User: The target is a YdhG-like domain-containing protein from a Flavobacteriaceae bacterium: MLTSASFDELLELTEEHLKPILMGLRQLILAQDPQACEVVRLGDRAASYGIGPKRMSEAYVYILPYTNWVNLGFYQGVKFLEHSQLLEGNGKRLRHIKIRTIAQLQDEELKRLLDIAIIERKAALKL

The starting design is a 65-residue minibinder: MSARERRFRRIVAEARRRLGELDPDLREFVAHRIDAYEEMSPAEIENSRFADAPLVRYFGLGDIR

Co-folded model of the target and the binder:
């Protein structure tokens, strides 16, 4: 797994017990979309992944470490509610999944949601 | 309530109040952070360093005590 210098800075701000989760989520996203545009915004304490660098229009997910979990956020998550009960939140578009354990990264439903999100953004941008 | 928790709660409350000042796309992203912070226990607040920093940065809240 390749870690960028900017991602390393996010890791340094991440609680030690959550670092494996953050790294594992990054690895999972890049495995699903090797062409992902990764933007680390330290001011947000988050890494964003998309077709391009713009947050809401081009990104499909973000990873955001809190104190006791990492959010895997879906910028268009409201569109995917019929596909999974994993999604939480009540925003206009954004939904998230709280990742508390490394074992959650093996969940096939999580991988399916990621694929759906990638496909949705490529379709929205006519790619 | 500790002074640290009181300050944290004040920062979160002020961010919520001023959320409408942010660009609409950023607003929803930041609202999710505010939601998460509003649900933090006192223990979680005491054990987190610099958790408030993103909100302080978004809104310029360094002067809240």
């Amino acid at each position: 797994m390749l870690t960028s210098a900017s991602f390393d800075e996010l890791l340094e701000l991440t609680e030690e017990h959550l670092k494996p989760i953050l790294m594992g989520l990054r690895q999972l996203i890049l495995a699903q979309d090797p062409q992902a545009c990764e933007v680390v915004r330290l001011g947000d304490r988050a890494a964003s992944y998309g077709i391009g660098p713009k947050r809401m229009s081009e990104a499909y997910v973000y990873i955001l470490p809190y104190t006791n979990w990492v959010n895997l956020g879906f910028y268009q998550g409201v569109k995917f509610l019929e596909h999974s009960q994993l999604l939480e939140g009540n925003g206009k578009r954004l939904r998230h999944i709280k990742i508390r354990t490394i074992a959650q990264l093996q969940d096939e439903e999580l991988k399916r949601l990621l694929d759906i999100a990638i496909i949705e953004r490529k379709a929205a941008l006519k790619l | 309530m500790s002074a640290r928790e009181r300050r944290f709660r004040r920062i979160v409350a002020e961010a919520r109040r001023r959320l409408g000042e942010l660009d609409p796309d950023l607003r929803e992203f930041v609202a999710h952070r505010i939601d998460a912070y509003e649900e933090m226990s006192p223990a979680e607040i005491e054990n987190s360093r610099f958790a408030d920093a993103p909100l302080v940065r978004y809104f310029g809240l360094g002067d809240i005590r």

Where do they meet?

Expert: The binder's helix 2 lies across target Y62, L64, Y66 and the G91 to L94 loop. Its helix 3 reaches target N68, and helix 4 meets target G43 and D44. All structures and binding effects here are computed estimates that no experiment has tested.

User: Binder E28 hydrogen-bonds to the backbone of target K92, R93 and L94, D35 grazes target N90, and F50 makes a backbone hydrogen bond to target R45. Do E28D, D35E and F50L together strengthen or weaken the complex?

Expert: They strengthen it in the prediction, giving a new working design. D28 keeps only the K92 bond, E35 has no lasting contact, and L50 just brushes R45. Binder A36 gains contact with target W69, and binder E44 with target T67. The edited positions lose contacts, so they don't explain the gain.

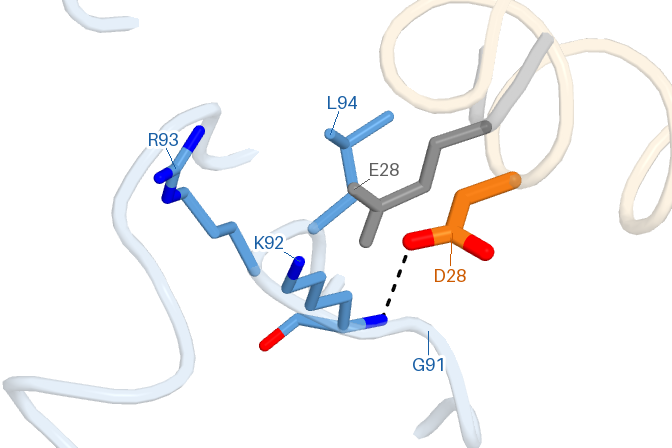
E28D near target G91 to L94, with the old side chain gray, the new one orange and target residues blue. Only one of the repeated predictions is pictured each time, with dashes for its possible hydrogen bonds; the text follows the consensus of the predictions, so the two can differ.

User: Binder D25 rests against target M56 and forms a salt bridge with target R93. Does D25E give better affinity than the working design has?

Expert: No, predicted affinity is about equal, so D25 stays. E25 keeps the M56 contact but loses the salt bridge, which apparently contributes little.

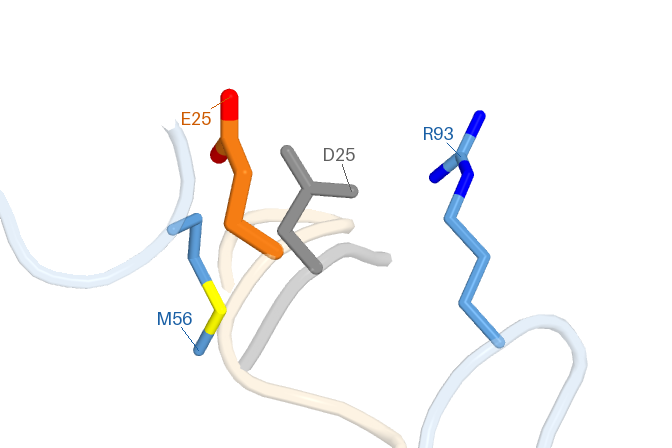
D25E with target M56 and R93.

User: Binder H32 lies against target L94 and H96. If the working design acquires H32D, which way would binding move?

Expert: Upward, the prediction says, and the edit is kept. D32 still touches L94 and now hydrogen-bonds to target N71 and H96. Binder D28 also gains bonds to the backbone of target R93 and L94. A small carboxylate probably suits these polar partners better than a ring does.

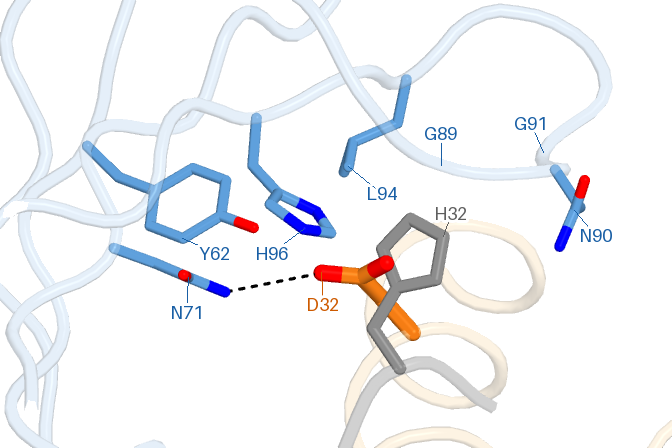
H32D among target N71, L94 and H96.

User: Consider Y58S, where the binder's tyrosine hydrogen-bonds to target D44. Does it raise, lower or preserve binding?

Expert: It lowers predicted binding, so Y58 stays. S58 makes no persistent contact, and binder D32 and R33 lose touch with target L94 and L64, respectively. Serine is probably too short to reach D44.

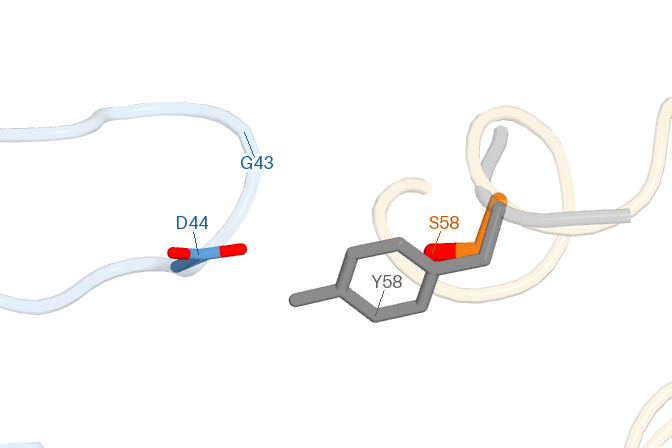
Y58S with target G43 and D44.

User: Neither binder M40, in a loop, nor A51, in helix 4, has a steady target contact. Do M40F and A51I strengthen or weaken the complex?

Expert: They strengthen the modelled complex, and both join the working design. F40 settles against target Y66 and W69, while I51 lightly touches target R45, P65 and Y66. Binder E44 gains a backbone bond to target T67. Covering that aromatic patch plausibly helps, though the credit belongs to the pair.

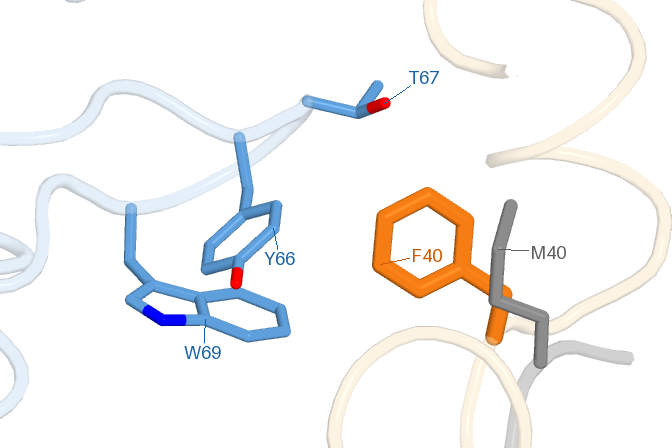
M40F beside target Y66, T67 and W69.

User: Binder D25 now only skims target M56. Does D25S improve affinity?

Expert: No, computed affinity is about equal, and the edit is dropped. S25 skims M56 too. As with glutamate, little changes, suggesting that neither length nor charge matters much here.

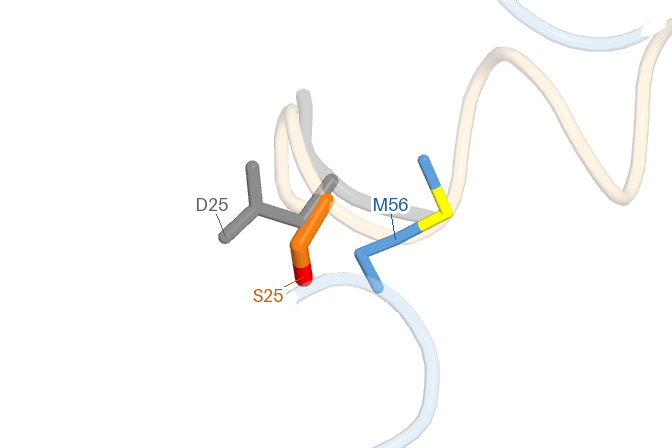
D25S next to target M56.

User: Binder R57 leans on target G43. With R57Q, where would binding go?

Expert: Probably nowhere; the prediction stays flat and R57 remains. Q57 touches G43 more faintly, and binder L26 picks up target R55. The positive charge seems dispensable in this design.

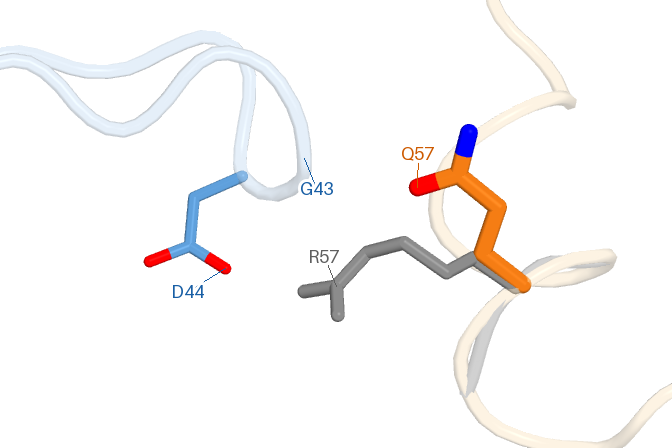
R57Q near target G43 and D44.

User: Binder D28 bonds to the backbone of target K92 through L94, E35 to target N90, and Y58 to target D44. Consider D28T, E35S and Y58H together. Do they raise, lower or preserve binding?

Expert: They lower predicted binding sharply and are all discarded. The binder has no reliable placement, so new contacts can't be described. Disturbing three hydrogen-bonding positions at once may be too much, but no single edit can be blamed.

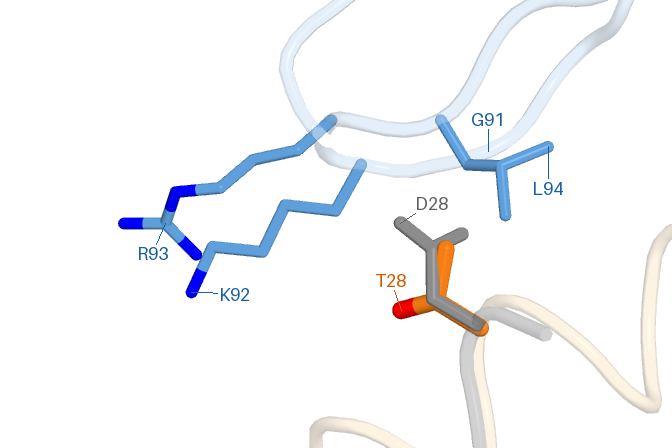
D28T, overlaid on the earlier design's pose, with target G91 to L94.

User: Binder I51 brushes target R45, P65 and Y66, and R57 contacts target G43. Do I51F and R57K strengthen or weaken the complex?

Expert: They weaken it in the prediction, so neither is kept. F51 presses against target Y66 and T67, and K57 still meets G43, but binder E44 loses its backbone bond to T67. Since glutamine is tolerated at 57, the bulkier ring is a plausible cause, though it isn't tried alone.

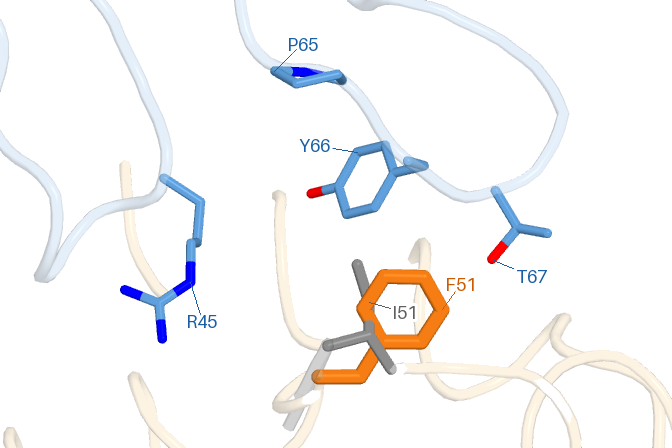
I51F amid target R45, P65, Y66 and T67.

User: Binder F40 sits against target Y66 and W69, and I51 has its light contacts with target R45, P65 and Y66. Do F40I and I51V give better affinity?

Expert: No, poorer predicted affinity, so F40 and I51 stay. Both replacements merely graze target T67, and binder E44's backbone bond to it disappears. The smaller side chains probably leave the aromatic patch uncovered.

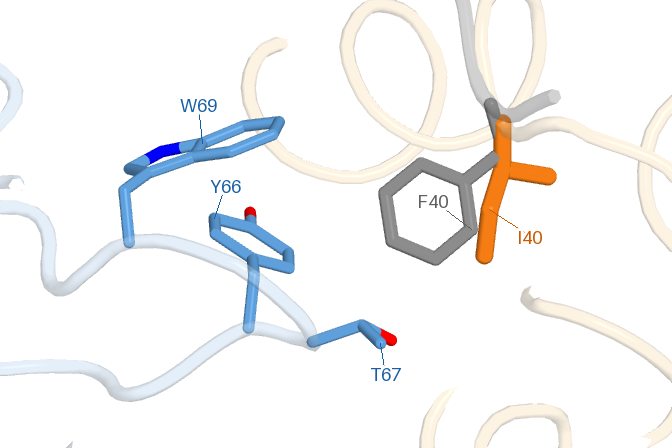
F40I with target Y66, T67 and W69.

User: Binder L26 is in faint contact with target R55, while E44 touches and hydrogen-bonds to target T67 and N68. Which way would L26F with E44S move binding?

Expert: It is expected to stay flat, and the working design is unchanged. F26 lies more fully against R55, and S44 preserves both hydrogen bonds. Serine seems able to stand in for glutamate, although opposing effects of the two edits could cancel.

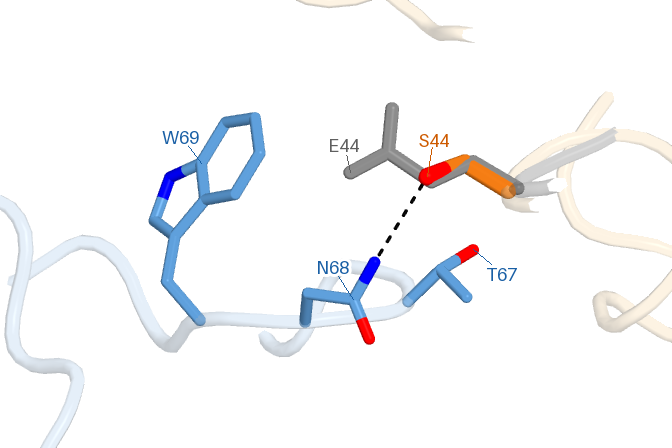
E44S beside target T67, N68 and W69.

User: Consider P54H, where the binder's proline nestles against target G43 and R45. Does it raise, lower or preserve binding?

Expert: It lowers computed binding, so proline stays. H54 keeps those contacts, adds target D44 and bonds to the backbone of target L42. However, binder R33 loses target Y66, and binder E44 loses its backbone bond to target T67. The larger residue may nudge the binder out of position.

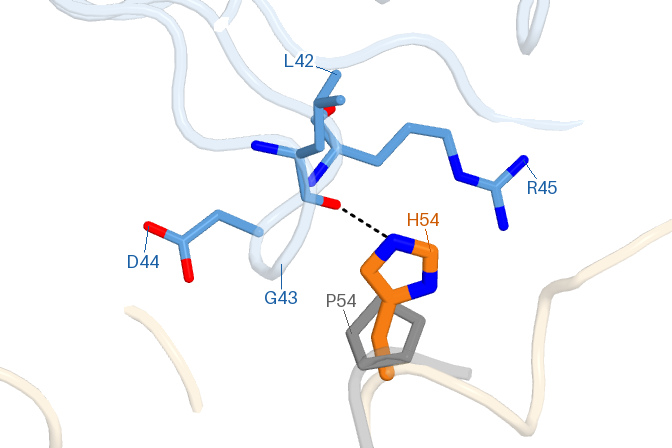
P54H against target L42 to R45.

User: Binder Y58 hydrogen-bonds to target D44. Does Y58R strengthen or weaken the complex?

Expert: Neither, by the prediction, and Y58 is retained. R58 forms a salt bridge with D44 but comes close to the positive target R55, and binder R33 loses target L64 and Y66. These effects may offset each other. Given the serine result, reaching D44 seems to be what counts.

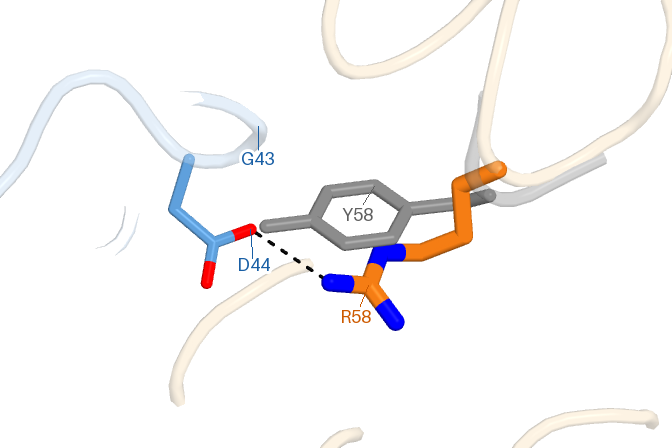
Y58R near target G43 and D44.

User: Binder E44 has its hydrogen bonds to target T67 and N68. Does E44I give better affinity?

Expert: No, about equal predicted affinity, so it isn't adopted. I44 only brushes those residues, while binder S48 gains a hydrogen bond to T67. Either glutamate's bonds are worth little or the new one compensates.

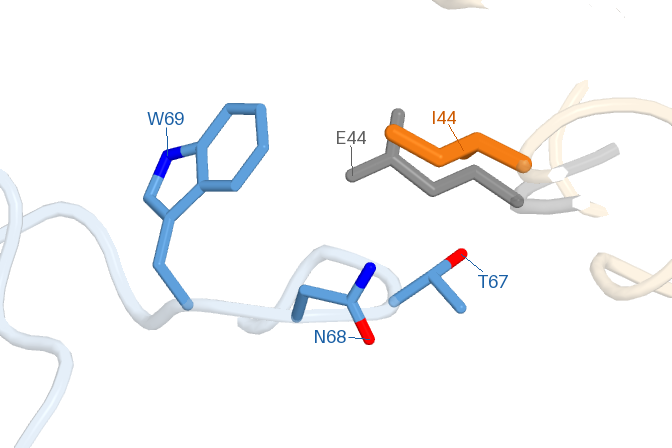
E44I with target T67, N68 and W69.

User: Binder P54 contacts target G43 and R45, and R57 also meets G43. Where would P54W with R57T take binding?

Expert: Downward, according to the prediction, and both are set aside. W54 makes only slight contact with G43, while T57 holds on to it. Binder L50 and E44 lose their backbone bonds to target R45 and T67, respectively. As with histidine, a large ring may fit poorly at 54, though R57T could contribute.

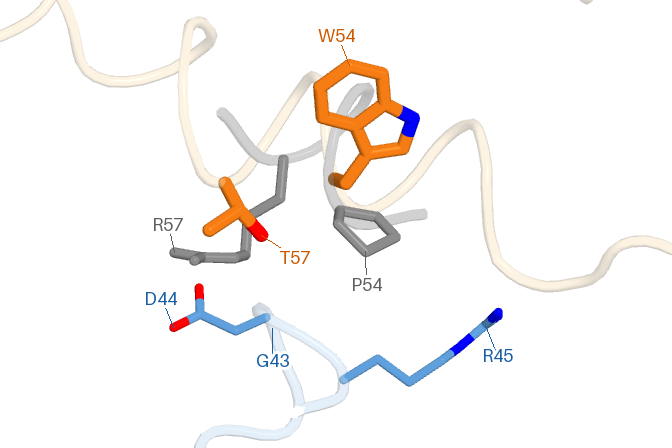
P54W and R57T near target G43, D44 and R45.

User: Binder R33 bonds to the backbone of target D44 and lies along target L64 and Y66, while E44 bonds to target T67 and N68. Consider R33Q with E44P. Do they raise, lower or preserve binding?

Expert: They lower predicted binding and are not carried forward. Q33 keeps D44 and L64 but loses Y66. P44 touches T67 without either hydrogen bond. Isoleucine loses those bonds harmlessly, so the shorter reach at 33 or proline's strain on helix 3 is a likelier cause.

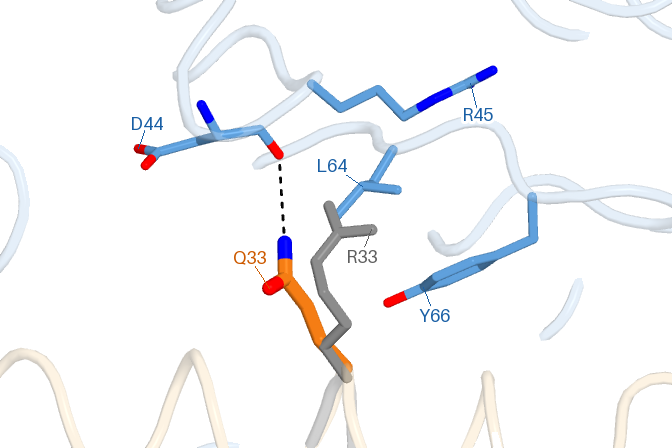
R33Q among target D44, R45, L64 and Y66.

User: Binder N47 grazes target E15, and R57 contacts target G43. Do N47I and R57V strengthen or weaken the complex?

Expert: They weaken the modelled complex, so the working design stands. I47 meets target T67 and V57 keeps G43, but binder R33 loses target Y66 and binder E44 loses its backbone bond to T67. Y58R loses those too without a net cost, so the contacts don't settle the cause.

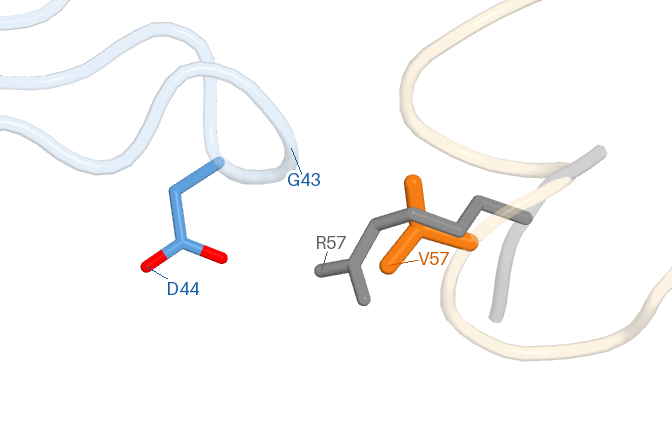
R57V beside target G43 and D44.

User: Binder Y37 rests against target Y66, and E44 bonds to target T67 and N68. Do Y37S and E44V give better affinity?

Expert: Yes, better predicted affinity, and both are kept. S37 has no stable target contact, and V44 only skims T67 and N68. Binder S48 bonds to T67, and binder L26 meets target R55. Those gains also appear with E44I, which makes no difference, so they don't explain the improvement, and neither edit can claim it alone.

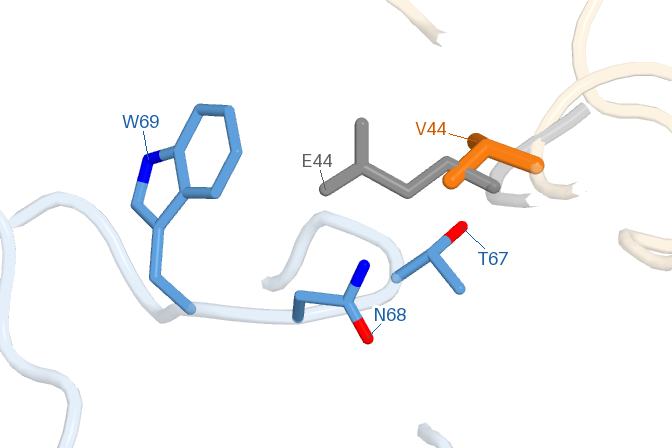
E44V with target T67, N68 and W69.

User: Which design is best overall?

Expert: That one, which carries E28D, H32D, D35E, Y37S, M40F, E44V, F50L and A51I. It is predicted to bind far better than the start, with a confidently modelled interface: MSARERRFRRIVAEARRRLGELDPDLRDFVADRIEASEEFSPAVIENSRLIDAPLVRYFGLGDIR

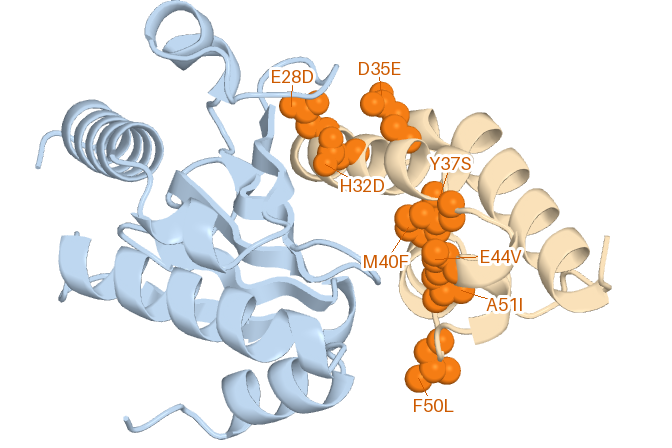
The final complex, with the target pale blue, the binder pale orange and side chains that differ from the start shown as orange spheres.

User: What does this target want from a binder?

Expert: The predictions favor an interface carried by helix 2. Binder D28 bonds to the backbone of target K92 to L94, and a small acid at 32 pairs with target H96. Binder F29 supplies an aromatic face for target Y62, L64 and L94, though it is never varied, and the long R33 spans target D44 and Y66.

Around target Y66, they favor phenylalanine at binder position 40 paired with isoleucine at 51. In helix 4, they favor compact proline at 54 and a hydrogen-bond donor at 58 long enough to reach target D44. Binder position 25 tolerates other polar residues, 44 needs no charge, and 37 can be serine alongside V44.

They argue against large rings at 54, a short side chain at 58, shrinking 40 and 51 together, and disturbing 28, 35 and 58 at once. Position 57 accepts glutamine, but lysine, threonine and valine appear there only in paired edits predicted to bind less well.